# Fitting a minibinder to a Clostridium N-acetyltransferase

How does a small protein grip a surface that is both oily and acidic? This site on an N-acetyltransferase from Clostridium mixes aromatic rings with carboxylates and exposed backbone. A binder must cover the nonpolar parts without stranding polar groups away from water. All the structures here are predictions, and every effect on binding is computed from them rather than measured.

Target sequence: MIGFDIRNVQTEDYKAIQKLNSKLNNTKLKEIKGDKNCIAYAAQLNDDVIGYAIFHISNENDYKGKIDIDDIFVEEMYRGLGVGHQLMIEVEKAAKDHKANYITKSDDNFDEEGGDFLIREGFNYNIERGFEAKVS

Starting binder: MDLIEQIEDIEDKEEMVEKALELLGKIKFKNEKPALQYIKSVARQINKKFPDVDKDKFIEEAKEIVKESQ

The binder has 70 residues and faces the target mainly with its third helix. Opposite lie the target's helical Glu112, Gly115, Asp116 and Ile119, strand residues Asn124, Tyr125 and Phe131, and loop residues Asp107, Phe110 and Ile127. Every residue numbered above 100 belongs to the target. Each round alters the template, the best design so far.

## Round 1

What does glutamate in place of Arg44, on the binder's third helix, do?

Result: Predicted affinity is essentially unchanged, and the template stays. Arginine packs against the target's Ile119 and hydrogen-bonds to its backbone; glutamate keeps only the packing. The binder's Gln37 meanwhile rearranges its backbone bonding and reaches Ile119 and Phe131, which may compensate.

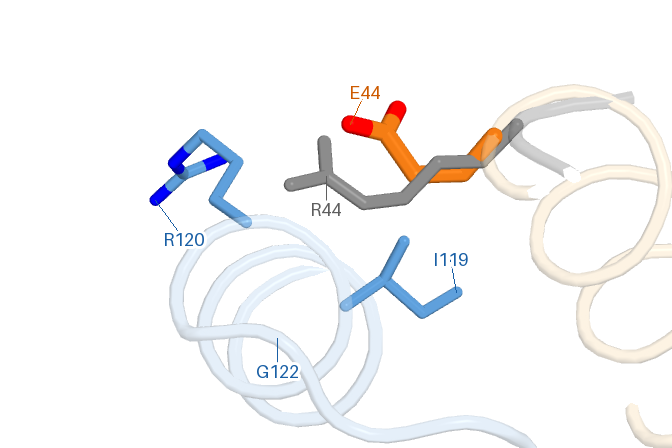
Glutamate in place of Arg44, with the old side chain gray, the new one orange, and the target's Ile119, Arg120 and Gly122 blue. The close-ups each come from a single predicted structure, whose polar contacts are dashed; a bond that most other predictions lack is treated as absent in the text.

## Round 2

And methionine in place of Gln37, on the same helix?

Result: Predicted affinity rises sharply, and this becomes the template. Glutamine lies against the target's Phe110, Gly115 and Tyr125, hydrogen-bonding to Asp116 and the Glu112 backbone. Methionine gives up those bonds but extends the packing to Glu112, Ile119 and Phe131. A flexible, nonpolar chain probably suits this aromatic-lined hollow better than an amide.

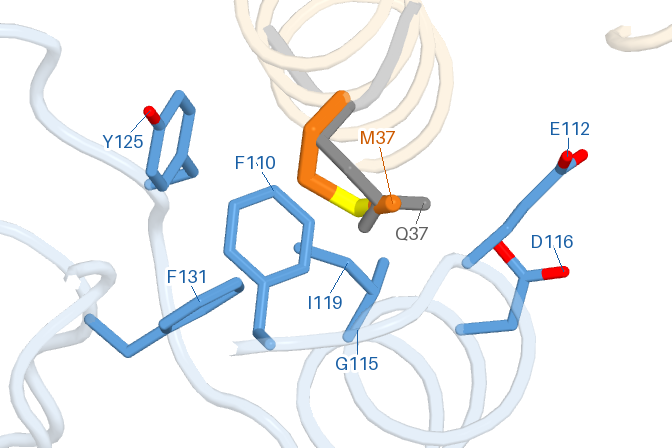
Methionine in place of Gln37, among the target's Phe110, Gly115, Ile119, Tyr125 and Phe131.

## Round 3

How does glutamate in place of Lys33, early in the third helix, fare?

Result: Predicted affinity is far lower, so lysine stays. It rests on the target's Phe110 and hydrogen-bonds to that residue's backbone, whereas glutamate finds no lasting contact. A shorter, negative side chain cannot donate that bond and may be repelled by the acidic surroundings.

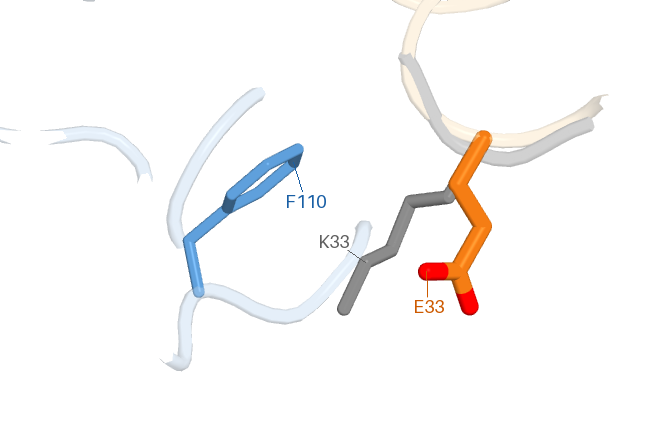
Glutamate in place of Lys33, beside the target's Phe110.

## Round 4

What follows from glutamate in place of Asp2, near the binder's amino terminus, with proline in place of Ser41 in the third helix?

Result: Predicted affinity falls steeply, and both are discarded. Asp2 only grazes the target's Asn126, while Ser41 packs on Tyr125 and hydrogen-bonds to its backbone. The variant cannot be placed reliably on the target. Proline lacks a hydroxyl and distorts helices, making it the likelier cause, but the pair is not separated.

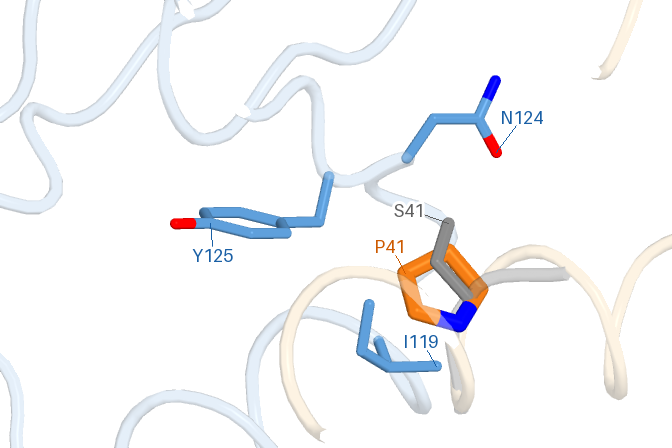
Proline in place of Ser41, overlaid on the template's pose near the target's Ile119, Asn124 and Tyr125.

## Round 5

What about serine in place of Asp2, with glutamate in place of Phe29, both in binder loops?

Result: Predicted affinity is much lower, and the template stands. Phe29 packs against the target's Ile127, Asp2 merely brushes Asn126, and the variant has no dependable docking arrangement. Putting a charge against isoleucine is a plausible problem, though serine's share is unknown.

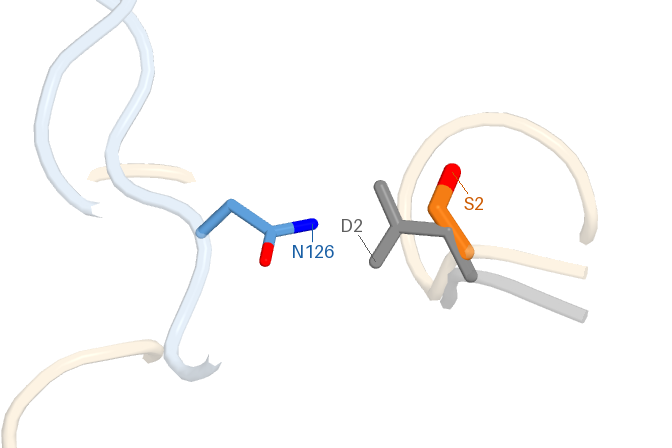
Serine in place of Asp2, overlaid on the template's pose near the target's Asn126.

## Round 6

Does serine in place of Pro34, early in the third helix, matter?

Result: Predicted affinity rises, giving a new template. Both residues pack on the target's Tyr125, and serine also hydrogen-bonds to it. Nearby, the binder's Lys30 gains a salt bridge to the target's Asp107. Removing proline's rigid ring may let this stretch settle more favorably; a new hydrogen bond need not be the cause.

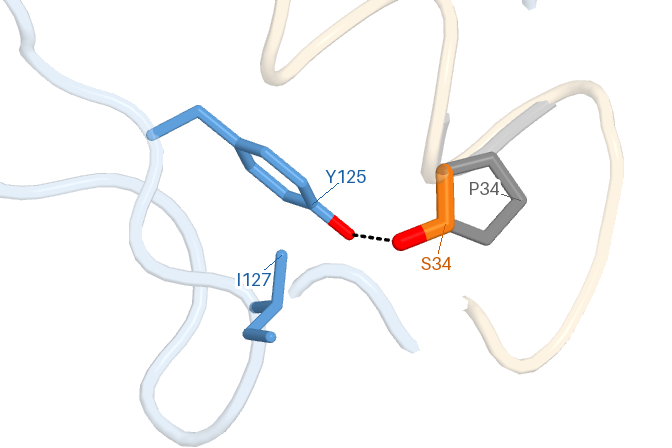
Serine in place of Pro34, beside the target's Tyr125 and Ile127.

## Round 7

What happens with glycine in place of Ser41, midway along that helix?

Result: Predicted affinity drops a long way, so serine remains. Its packing and backbone hydrogen bond at the target's Tyr125 disappear, leaving glycine in faint contact with Ile119. Serine probably anchors the helix to the target's strand, and glycine may also loosen the helix itself.

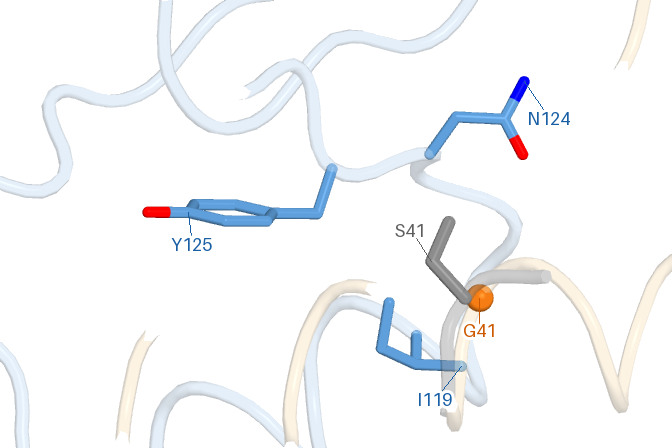
Glycine in place of Ser41, near the target's Ile119, Asn124 and Tyr125.

## Round 8

How do glutamate in place of Gln45 and leucine in place of Ile46, further along the helix, fare together?

Result: Predicted affinity is lower, and neither is kept. Gln45 packs against the target's Asn124, while glutamate hydrogen-bonds to it. Neither residue at position 46 touches the target steadily. The added charge or altered internal packing could be responsible; the contacts do not decide.

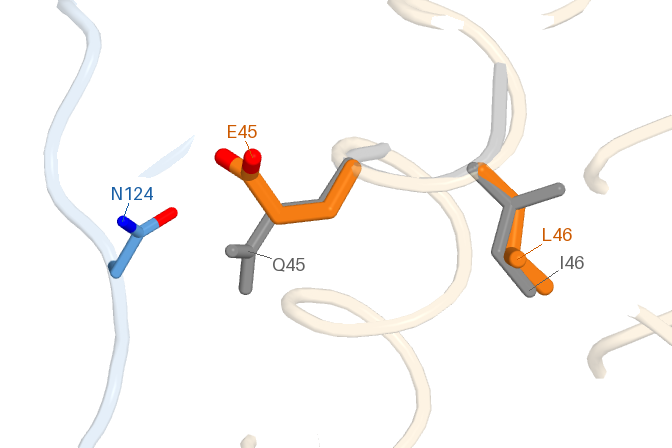
Glutamate in place of Gln45 and leucine in place of Ile46, with the target's Asn124.

## Round 9

What does valine in place of the binder's Lys33 do?

Result: Predicted affinity falls heavily, and lysine is retained. The packing and backbone bond at the target's Phe110 are gone, and the binder docks differently, with valine against Tyr125 and Phe131. Since glutamate also loses Phe110, lysine's reach and hydrogen-bond donor both seem useful.

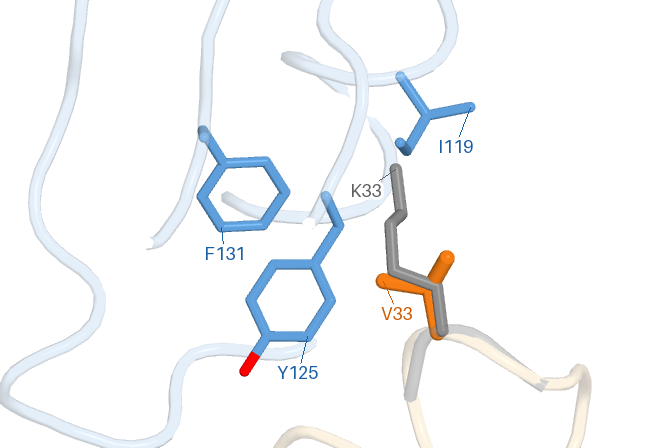
Valine in place of Lys33, with the old binder overlaid on the new pose near the target's Ile119, Tyr125 and Phe131.

## Round 10

And phenylalanine in place of the binder's Met37?

Result: Predicted affinity falls, so methionine stays. The ring keeps methionine's contacts with the target's Glu112, Gly115, Tyr125 and Phe131, but trades Phe110 for Asp107. The binder's Lys33 also stops packing on Phe110. The hollow apparently accommodates a flexible chain better than a rigid ring.

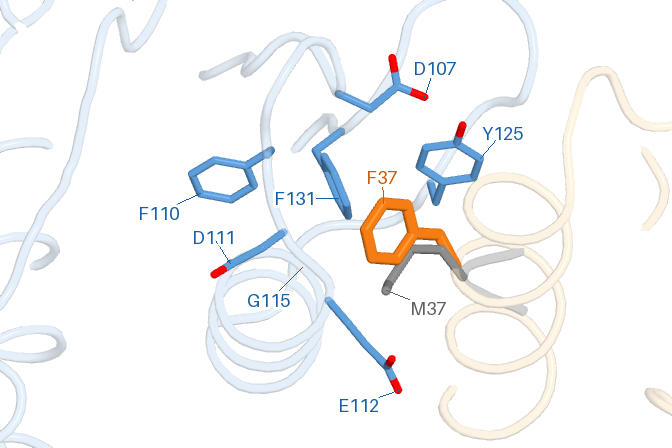
Phenylalanine in place of Met37, among the target's Asp107, Phe110, Glu112, Tyr125 and Phe131.

## Round 11

What comes of alanine in place of Lys30, in the loop before the third helix?

Result: Predicted affinity is far lower, and the template is unchanged. Lysine forms a salt bridge with the target's Asp107, which alanine cannot do, and the variant has no trustworthy position on the target. That charge pair may help hold the loop in place.

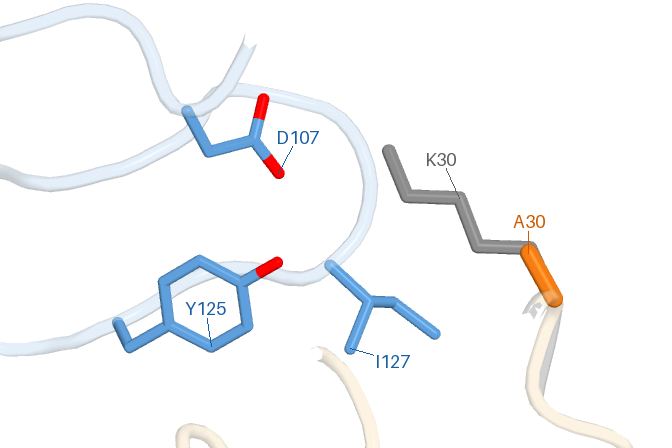
Alanine in place of Lys30, overlaid on the template's pose near the target's Asp107, Tyr125 and Ile127.

## Round 12

What about valine in place of Ile7, in the binder's first helix, with leucine in place of Val53, in a loop?

Result: Predicted affinity is higher, and both join the template. Neither position contacts the target steadily, before or after, so contacts do not explain the gain. The binder's own packing may shift, but neither substitution can be credited alone.

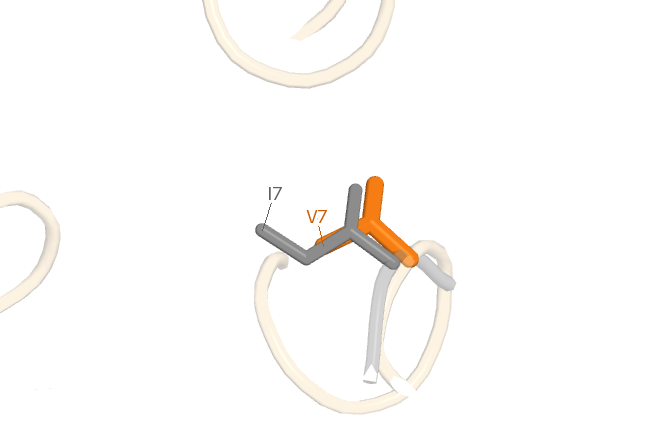
Valine in place of Ile7, with no target residue close enough to draw.

## Round 13

How does aspartate in place of Lys48, late in the third helix, fare?

Result: Predicted affinity rises, and aspartate is carried forward. Neither residue holds the target directly, but the binder's Arg44, one turn away, gains hydrogen bonds to the target's Asn124 and Phe123 backbone. Replacing a neighboring positive charge with a negative one may help orient the arginine.

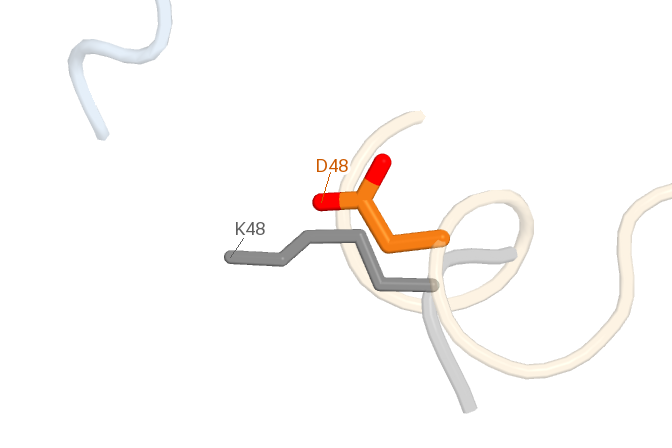
Aspartate in place of Lys48, with no target residue close enough to draw.

## Round 14

What follows from proline in place of Ser34, with glutamate in place of Asp48, both in the third helix?

Result: Predicted affinity is lower, and both are dropped. Proline still packs on the target's Tyr125, but serine's hydrogen bond and the bridge from the binder's Lys30 to Asp107 vanish. Position 48 remains out of steady contact. This mirrors round 6 and points toward proline, although glutamate may contribute.

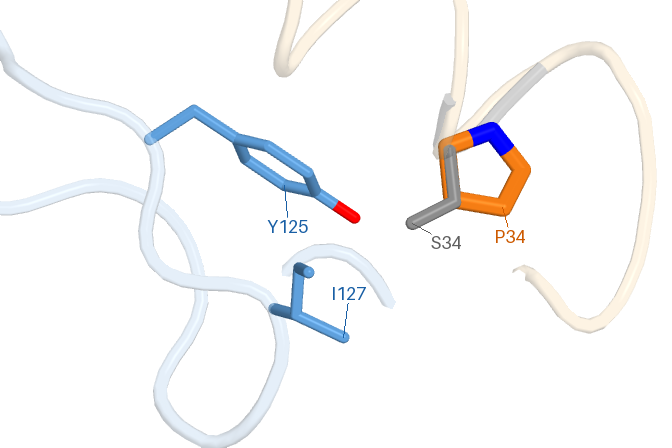
Proline in place of Ser34, beside the target's Tyr125 and Ile127.

## Round 15

What does valine in place of Lys40, midway along the third helix, do?

Result: Predicted affinity falls, so lysine stays. Salt bridges to the target's Glu112 and Asp116 give way to packing on Ile119. That nonpolar contact seems a poor exchange for pairing with the carboxylates.

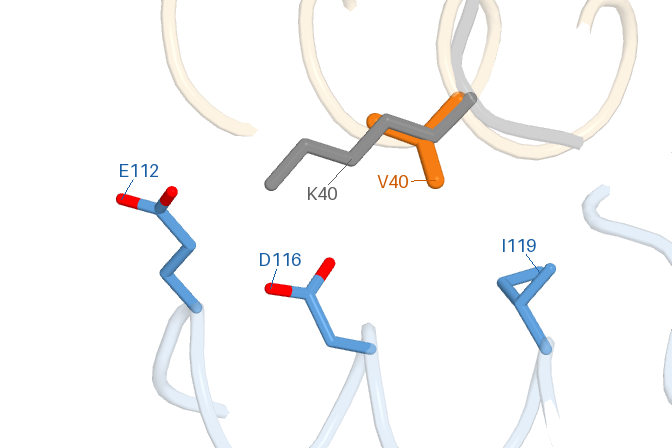
Valine in place of Lys40, facing the target's Glu112, Asp116 and Ile119.

## Round 16

And leucine in place of Phe29, in the binder's loop?

Result: Predicted affinity is lower, and phenylalanine remains. Both pack against the target's Ile127, so the contacts offer no clear explanation. The larger ring may cover isoleucine more fully or support the loop better.

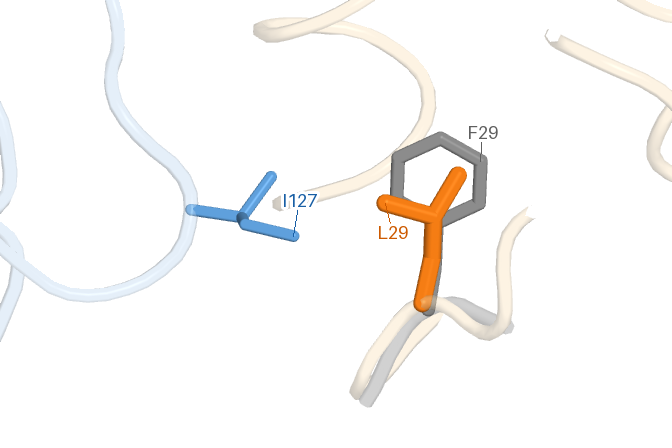
Leucine in place of Phe29, beside the target's Ile127.

## Round 17

What happens with alanine in place of the binder's Ser34?

Result: Predicted affinity holds about level, and the template keeps serine. Alanine still packs on the target's Tyr125 but cannot make the side-chain hydrogen bond. That bond therefore looks dispensable, suggesting that round 6 gained mainly by replacing proline with a small residue.

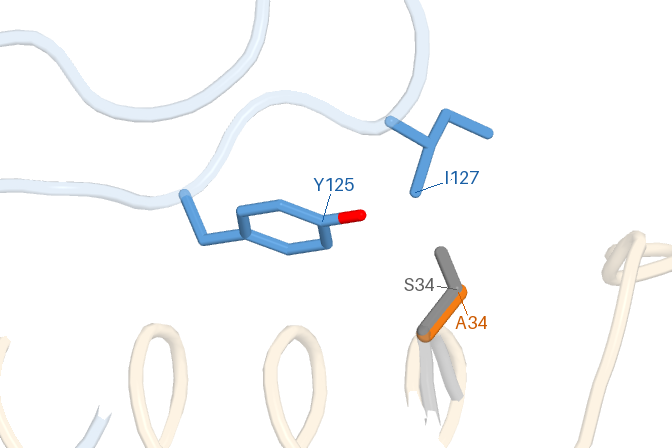
Alanine in place of Ser34, beside the target's Tyr125 and Ile127.

## What does this target want?

The best design comes from round 13 and carries Val7, Ser34, Met37, Asp48 and Leu53. Its interface is confidently modelled, and its predicted affinity is far higher than the starting binder's.

Final binder: MDLIEQVEDIEDKEEMVEKALELLGKIKFKNEKSALMYIKSVARQINDKFPDLDKDKFIEEAKEIVKESQ

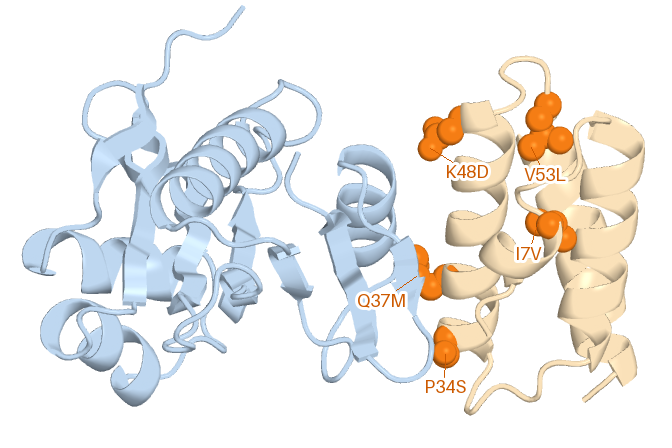
The final complex, with the target pale blue, the binder pale orange, and side chains that differ from the start as orange spheres.

The predictions favor a nonpolar center bordered by positive charges. At binder position 37, flexible methionine suits the hollow formed by the target's Phe110, Gly115, Tyr125 and Phe131 better than glutamine or phenylalanine. Lysines are favored at 30 for Asp107, at 33 for Phe110 and its backbone, and at 40 for Glu112 and Asp116.

Along the target's Tyr125, the models prefer serine at binder position 41 for the backbone bond, and serine or alanine at 34. The binder's Phe29 covers Ile127, as does the untested Tyr38. Position 44 tolerates glutamate in the starting design, while aspartate at 48 appears to help indirectly through Arg44.

The predictions argue against replacing those lysines with short nonpolar residues, an acid at 33, glycine at 41, leucine at 29, and proline on the helix's contact face.